Scientist: The surface our antibody Fv covers is a patch of strands and loops, with a helix alongside, on the mRNA interferase MazF from Paenibacillus.

The target sequence: MGLQRITTLFMRGESYWVELPDGEGSEQEGERPVLIVSNDYGNTFSPVVNVVPMTLEAKKPIPTHALIESSLGLQTVLCEQVMTVDKSRLLSKHLIFSPEDMFKVDKALFNVFFYQGS

The starting design: VH: EVQLQQSGAEIVRSGASVKLSCAASGFTYDELPIHWVKQRPEQGLEWIGWIDLNHPPTAYAPKFQGKATMTADTSSNTAYLQLSRLTSEDTAVYFCNGTTVTSSGTTDSYWGQGTTLTVSS VL: DVLMTQTPLSLPVSLGDQASISCRSSQSLLYDNGKNFLEWYLQKPGQSPKLLIYKASNRYSGVPDRFSGSGSGTDFTLKISRVEAEDLGVYYCFQVLNHLRTFGGGTKLEIK

Here is the predicted structure of the unmutated complex.
Amino acid sequence: MGLQRITTLFMRGESYWVELPDGEGSEQEGERPVLIVSNDYGNTFSPVVNVVPMTLEAKKPIPTHALIESSLGLQTVLCEQVMTVDKSRLLSKHLIFSPEDMFKVDKALFNVFFYQGS
Amino acid sequence: EVQLQQSGAEIVRSGASVKLSCAASGFTYDELPIHWVKQRPEQGLEWIGWIDLNHPPTAYAPKFQGKATMTADTSSNTAYLQLSRLTSEDTAVYFCNGTTVTSSGTTDSYWGQGTTLTVSS
Amino acid sequence: DVLMTQTPLSLPVSLGDQASISCRSSQSLLYDNGKNFLEWYLQKPGQSPKLLIYKASNRYSGVPDRFSGSGSGTDFTLKISRVEAEDLGVYYCFQVLNHLRTFGGGTKLEIK
Repeated sequence: MGLQRITTLFMRGESYWVELPDGEGSEQEGERPVLIVSNDYGNTFSPVVNVVPMTLEAKKPIPTHALIESSLGLQTVLCEQVMTVDKSRLLSKHLIFSPEDMFKVDKALFNVFFYQGS
Repeated sequence: EVQLQQSGAEIVRSGASVKLSCAASGFTYDELPIHWVKQRPEQGLEWIGWIDLNHPPTAYAPKFQGKATMTADTSSNTAYLQLSRLTSEDTAVYFCNGTTVTSSGTTDSYWGQGTTLTVSS
Repeated sequence: DVLMTQTPLSLPVSLGDQASISCRSSQSLLYDNGKNFLEWYLQKPGQSPKLLIYKASNRYSGVPDRFSGSGSGTDFTLKISRVEAEDLGVYYCFQVLNHLRTFGGGTKLEIK
């Protein structure tokens, strides 16, 4: 039964700490925050969510990045690195993004799928 | 009400280590970085680093890597600063600071009272 | 590393005068079109530092309106329109852009 495995509701706009597997090149890896960007219908009924990683490292501004202010500093949401994670990988809650922050993320996600470079 | 209470003054021999504490109370934030700041006598402020009381990440200023080690105890909401291989250059007042940013972008800032460290020969 | 340079190092004034303190960063602190990640602190003798200004121009709670911050990018200014005795101490700018932080060298505001 998978019902007991869905005891915590994960919502779009919530950020969680996860352990990402080892990546290649510029891919994000290790323990870091991710933002849930899948819609809440899927978030409710699927064992997985779609997420984008976040970083405190300084990044050159590009259209697939969203800049979010936090108490730790300015964070970059790397929307081009969208991925699927099983809900069991979501550790502790990080932040809840405001509607204004999610609008920035939505624009960056639009650029990821519209921009066909690589 | 958020408060930061620092440990008392220390007199420590050169070559030894010391561990200073900063206990946080009244915090309800998801992110709470505790910053450590050094001030030598008659000199300016130097940022050492921050440690988040609730989450894994830390950050250190390059000049304090290897000198300073920050840890936290989430059960007591206490941040620690350990200084190793003490010299006279480590004689200073050490402050802790908790600075948060609200969802509206407003900054809140709270300071401990400072801990005086004296390194004797 | 982001270097923060304050001028002057010492600023002697008479009570009631305007004071102006400059801070320059080695990198732009401007992000998100209008957000400058710079803070101003005052440390009075024998006290912990206290926040005066965040985001370059926003006064912290309880800070008198004679304090104002301005500037953008790499150049920032703190002004005190009418200096009072309680304003004496050392003023620091502080960059808070990313995960690393840097204080300026400080400006001592003192009576002539």

Colleague: Every structure and binding outcome here is predicted, and none is measured. Binder residues are labelled VH or VL and numbered sequentially along each chain. Each step builds on the best design so far.

Scientist: What's the predicted binding outcome of VH His55→Gly + VL Asp32→Glu + VL Leu97→Phe + VL His99→Val?

Colleague: A large reduction. The original residues contact target Trp17, Lys104, Leu74 and Leu56, respectively. The variant cannot be placed reliably, and no single swap can be blamed.

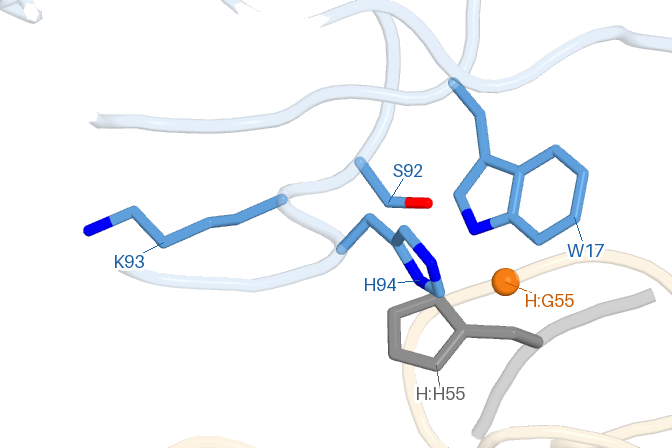
VH His55→Gly near target Trp17 and His94, with the old side chain gray, the new residue orange and the target blue. Here and below, any dashes link polar atoms that lie close in one sampled model; the description keeps to bonds found in a majority of the models.

Scientist: Would VL Lys55→Glu outcompete the starting design?

Colleague: No, it is predicted to lose badly. The lysine forms a salt bridge with target Glu69. Reversing the charge probably turns attraction into repulsion, and no dependable pose emerges.

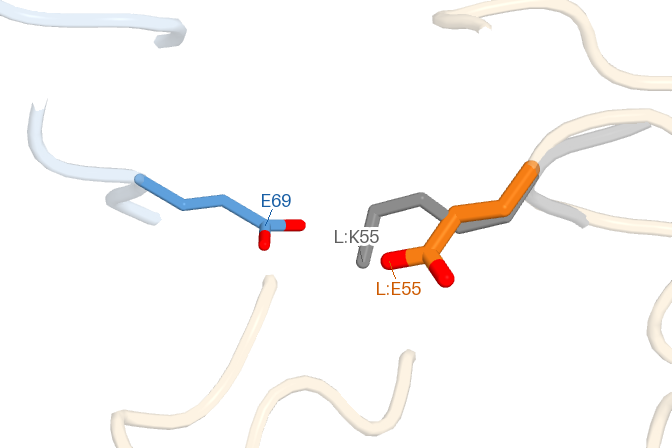
VL Lys55→Glu, overlaid on the earlier pose beside target Glu69.

Scientist: Is VH Pro57→Lys affinity-enhancing, affinity-reducing or affinity-neutral?

Colleague: Affinity-enhancing, by prediction, so we carry it forward. Lysine lies against target Trp17 as proline does, and VL His99 gains a hydrogen bond to the target Leu56 backbone. A more flexible loop may let the interface settle.

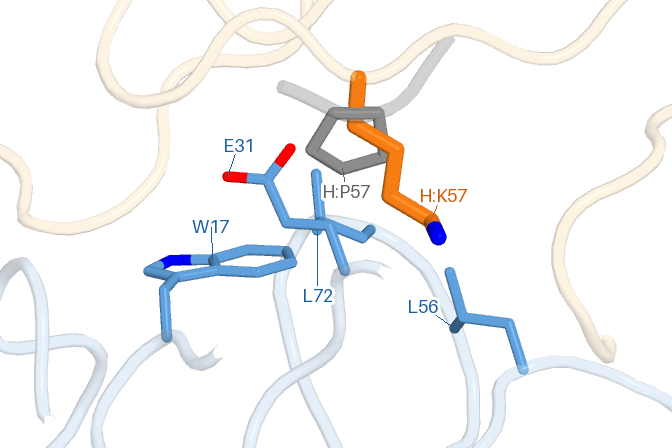
VH Pro57→Lys with target Trp17, Glu31, Leu56 and Leu72.

Scientist: If we introduce VH Val101→Pro, should we expect improvement?

Colleague: No, expect a decline. Valine's backbone hydrogen-bonds to target Ser71. Proline touches target Glu69, Ser70 and Ser71 but loses that bond, plausibly because it has no amide hydrogen.

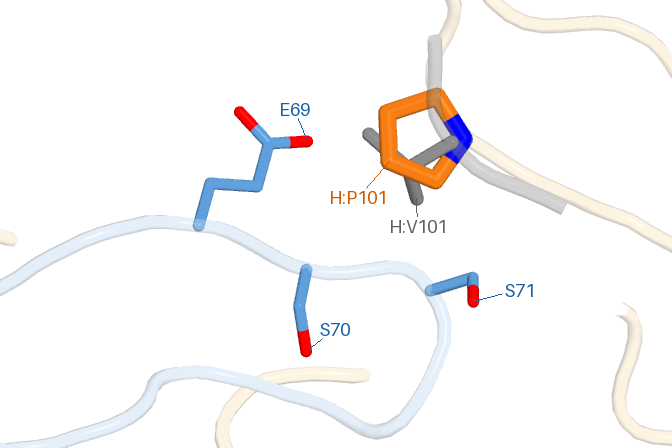
VH Val101→Pro beside target Glu69, Ser70 and Ser71.

Scientist: What does VL Lys55→Leu do to binding?

Colleague: It brings a large predicted reduction, with no trustworthy pose. Leucine removes the salt bridge to target Glu69 without adding repulsion, which suggests the positive charge itself matters.

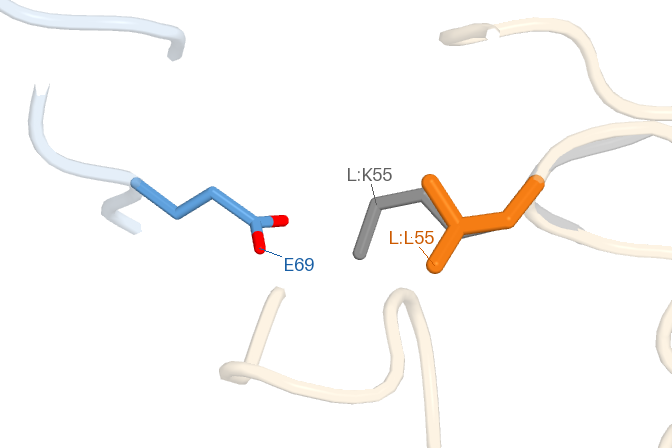
VL Lys55→Leu, overlaid on the earlier pose beside target Glu69.

Scientist: Would VL Asn33→Asp outcompete the best design so far?

Colleague: Plausibly not; they are modelled as evenly matched, so asparagine stays. It has no consistent contact, whereas aspartate forms a salt bridge with target Lys104. VL Tyr31 gains hydrogen bonds while VL His99 loses its bond to target Leu56, so the changes may offset.

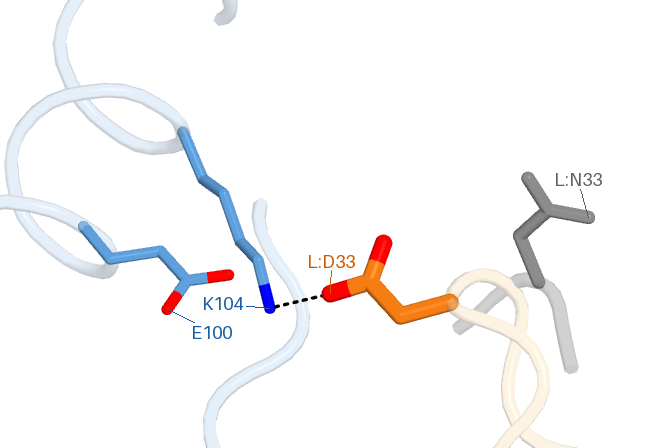
VL Asn33→Asp near target Glu100 and Lys104.

Scientist: How would you categorise VH Glu31→Phe + VH Thr100→Ser + VL Asp32→Gly + VL Phe37→Met?

Colleague: Strongly affinity-reducing in the prediction, which leaves the pose uncertain. VH Glu31 hydrogen-bonds to target Ser70, Ser71 and His94, and VL Asp32 pairs with target Lys104. Removing both carboxylates may hurt, though neither swap is isolated.

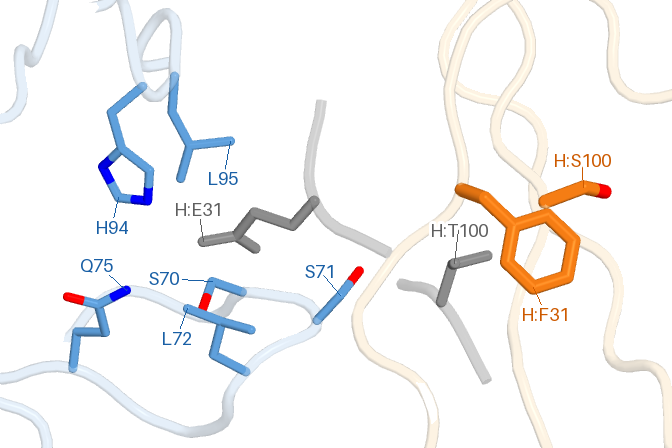
VH Glu31→Phe + VH Thr100→Ser, overlaid on the earlier pose near target Ser70, Ser71 and His94.

Scientist: Should we expect improvement from VH Pro33→Thr + VH Thr99→Tyr + VL Tyr31→Trp + VL Arg101→Tyr?

Colleague: No, expect a steep decline. VH Pro33 rests on target Ser71 and Leu72, and VL Arg101 hydrogen-bonds to that leucine's backbone. The swaps may disrupt the fit around this loop, but no credible pose shows how.

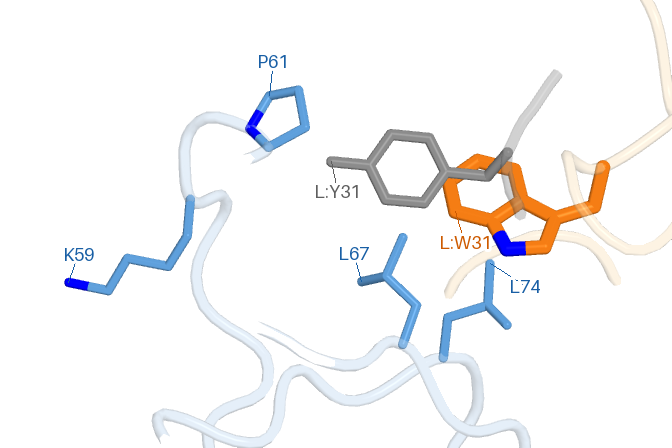
VL Tyr31→Trp near target Lys59, Pro61, Leu67 and Leu74.

Scientist: What's the outcome of VL Tyr31→Trp alone?

Colleague: No meaningful shift is predicted, so tyrosine stays. Tryptophan keeps the contacts with target Leu67 and Leu74 and adds Ile68 and Glu69. The previous step's decline therefore probably involves its other swaps.

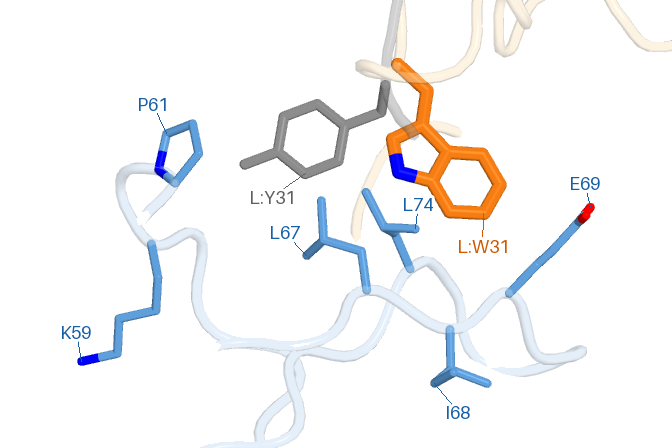
VL Tyr31→Trp with target Leu67, Ile68, Glu69 and Leu74.

Scientist: Would VL Leu97→Trp outcompete the best design so far?

Colleague: Plausibly not; the predictions are level, and we keep leucine. Both touch target Leu74. Tryptophan loses the backbone hydrogen bond there, while VL Phe37 gains contact with that residue, perhaps compensating.

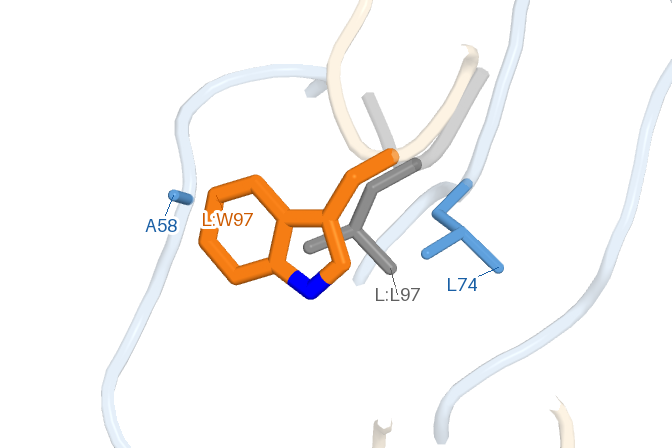
VL Leu97→Trp beside target Ala58 and Leu74.

Scientist: Which category fits VH Asp52→Arg?

Colleague: Strongly affinity-reducing, as modelled. Aspartate sits against target Leu72, whereas arginine only grazes it and nearby residues. The binder shifts, and VH Glu31 loses hydrogen bonds to target Ser70 and Ser71. A long, positive side chain seems to fit poorly.

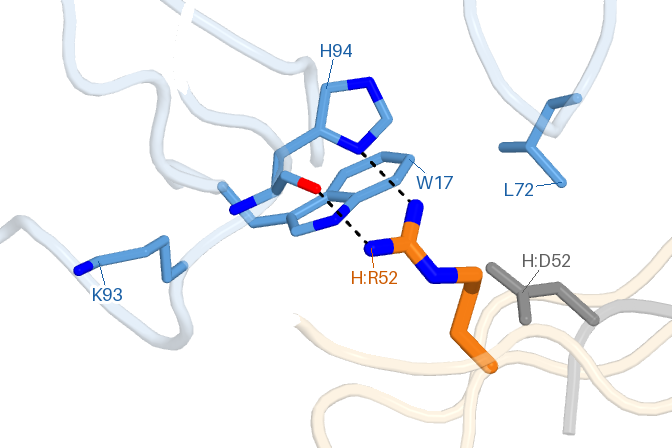
VH Asp52→Arg with target Trp17, Leu72, Lys93 and His94.

Scientist: If we introduce VH Asp52→Leu + VH Thr99→Ser + VH Val101→Thr + VL Asp32→Glu, should the binder improve?

Colleague: Yes, improvement is expected, making this the best design so far. VH Leu52 reaches target Trp17 as well as Leu72, plausibly suiting that hydrophobic surface. VH Thr101 keeps the backbone bond to target Ser71 and touches Glu69, while VH Ser99 remains peripheral. The longer VL Glu32 keeps the salt bridge and adds packing against target Lys104.

Elsewhere, VL Tyr31 gains hydrogen bonds to target Leu67 and Lys104, and VH Glu31 trades its contacts with target Ser70, Ser71 and Leu72 for a hydrogen bond to Trp17. No swap can take sole credit.

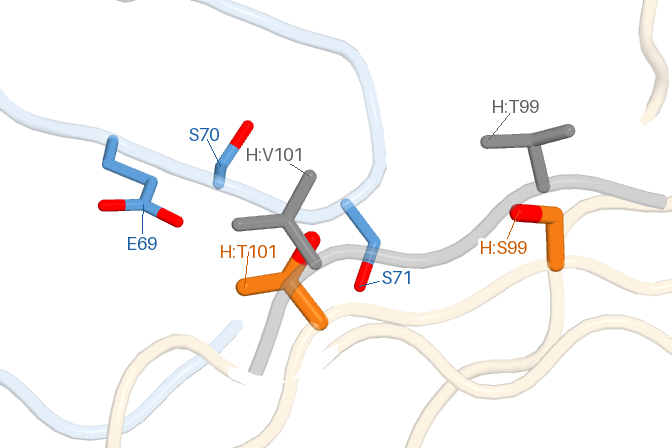
VH Val101→Thr + VH Thr99→Ser beside target Glu69, Ser70 and Ser71.

Scientist: What's the binding outcome of VH Trp50→Leu + VH Asn54→Leu + VH Lys57→Asn + VL Val96→Thr?

Colleague: A large predicted reduction. VH Trp50 covers target Leu56 and Leu72, and VH Lys57 meets target Trp17; their smaller replacements only skim the surface. The pose moves and VH Glu31 loses its bonds to target Trp17 and His94. Lost packing may contribute.

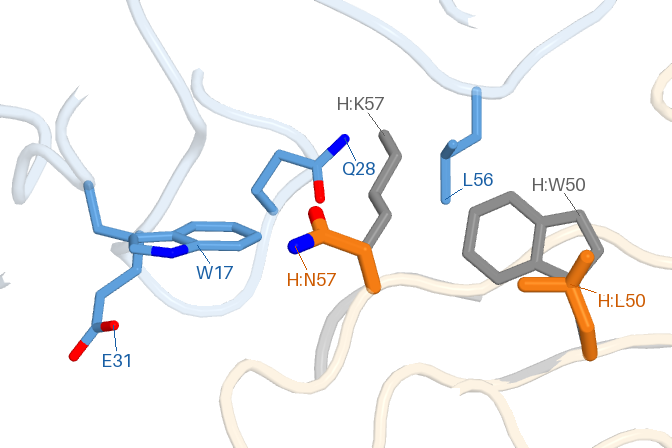
VH Lys57→Asn + VH Trp50→Leu near target Trp17, Glu31 and Leu56, with the old binder overlaid on the new pose.

Scientist: Would VL Tyr31→Gln + VL Val96→Asp + VL Leu97→Glu + VL Arg101→Ser outcompete the best design so far?

Colleague: No, it is predicted to lose heavily, with its placement unresolved. The swaps remove hydrophobic side chains around target Leu74 and the arginine that bonds to the backbone of target Ser71 and Leu72. Both losses could matter.

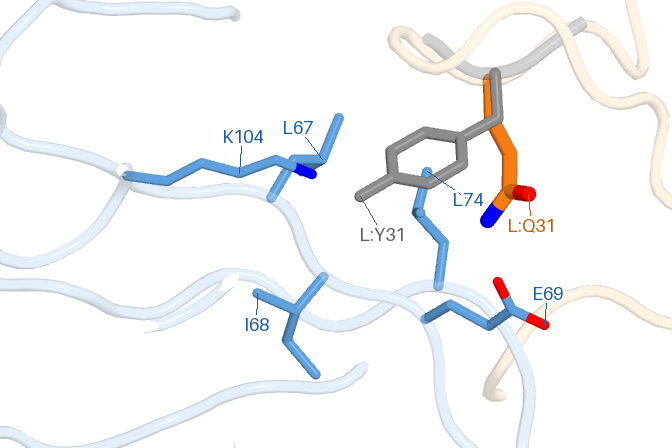
VL Tyr31→Gln, overlaid on the earlier pose near target Leu67, Leu74 and Lys104.

Scientist: How would you categorise VH Pro33→Asn + VH Gly105→Ala + VL Tyr31→Phe + VL His99→Phe?

Colleague: The prediction is strongly affinity-reducing. VL Phe31 still touches target Leu67 and Leu74 but, lacking the hydroxyl, loses the hydrogen bonds to target Leu67 and Lys104. The binder also moves, breaking VH Thr101's bond to target Ser71 and VL Glu32's salt bridge. The swaps' effects cannot be separated.

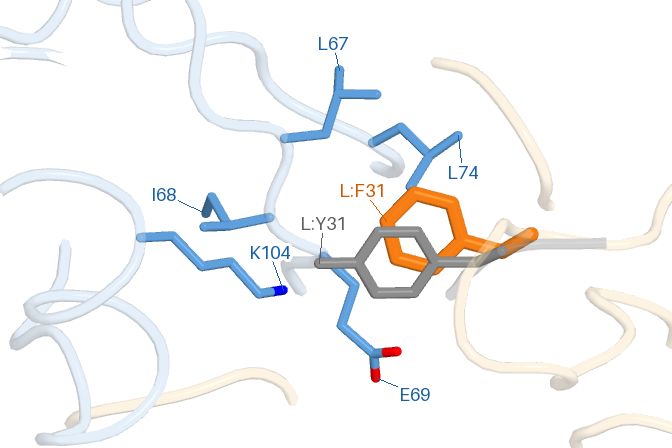
VL Tyr31→Phe with target Leu67, Leu74 and Lys104.

Scientist: Should we expect improvement from VH Leu52→Ile?

Colleague: No, expect no meaningful change, so leucine stays. Isoleucine keeps contact with target Trp17 but loses Leu72, perhaps balanced by a new salt bridge between VH Asp30 and target Lys93.

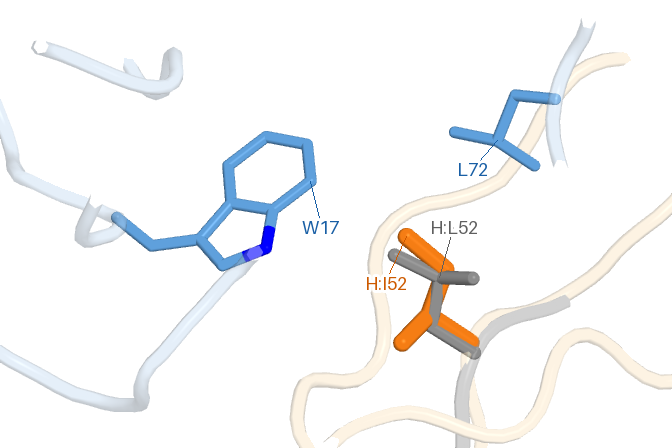
VH Leu52→Ile beside target Trp17 and Leu72.

Scientist: What's the outcome of VH Leu52→Ala + VH Lys57→Asn + VH Thr101→Glu + VL Leu97→Val?

Colleague: A large reduction in predicted binding. Shorter side chains may lose packing against target Trp17, Leu72 and Leu74, and the new glutamate could repel target Glu69. Without a reliable pose, this remains inference.

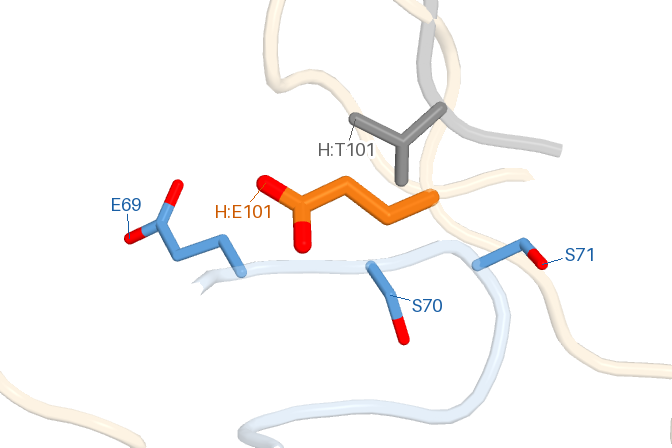
VH Thr101→Glu near target Glu69, Ser70 and Ser71.

Scientist: Which design is best overall?

Colleague: The one carrying VH Asp52→Leu + VH Pro57→Lys + VH Thr99→Ser + VH Val101→Thr + VL Asp32→Glu. It is predicted to bind far better than the start, with moderate confidence in its interface.

Its sequence: VH: EVQLQQSGAEIVRSGASVKLSCAASGFTYDELPIHWVKQRPEQGLEWIGWILLNHPKTAYAPKFQGKATMTADTSSNTAYLQLSRLTSEDTAVYFCNGSTTTSSGTTDSYWGQGTTLTVSS VL: DVLMTQTPLSLPVSLGDQASISCRSSQSLLYENGKNFLEWYLQKPGQSPKLLIYKASNRYSGVPDRFSGSGSGTDFTLKISRVEAEDLGVYYCFQVLNHLRTFGGGTKLEIK

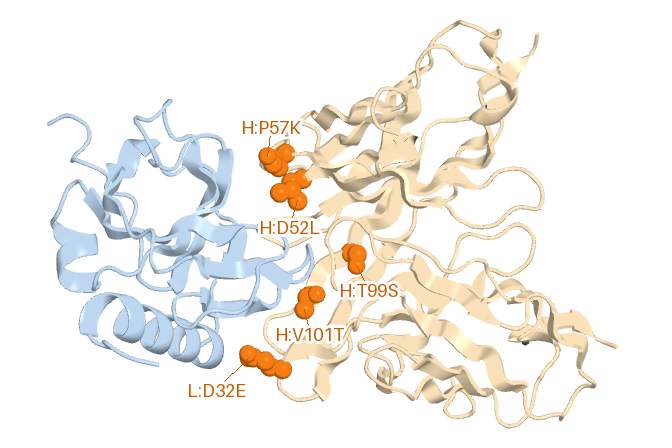
The final complex, with the target pale blue, the binder pale orange and side chains that differ from the start as orange spheres.

Scientist: So what does this target want from a binder?

Colleague: The predictions most clearly favor positive charge facing target Glu69, supplied by VL Lys55 alongside VL Lys35. They also favor hydrophobic cover over target Trp17, Leu56 and Leu72, from VH Trp50 and leucine or isoleucine at VH 52, with lysine preferred to proline at VH 57.

The favored design holds target Ser71 and Leu72 through VH Thr101's backbone and VL Arg101, and target His94 through VH Glu31. It places an aromatic at VL 31 against target Leu67 and Leu74, and an acid at VL 32 opposite target Lys104. Several of these preferences rest on grouped swaps and are less certain.

The predictions argue against removing VL Lys55's charge, putting arginine at VH 52 or proline at VH 101, and shrinking several packing residues together. Extra contacts alone, whether from a bigger ring or another salt bridge, need not improve predicted binding.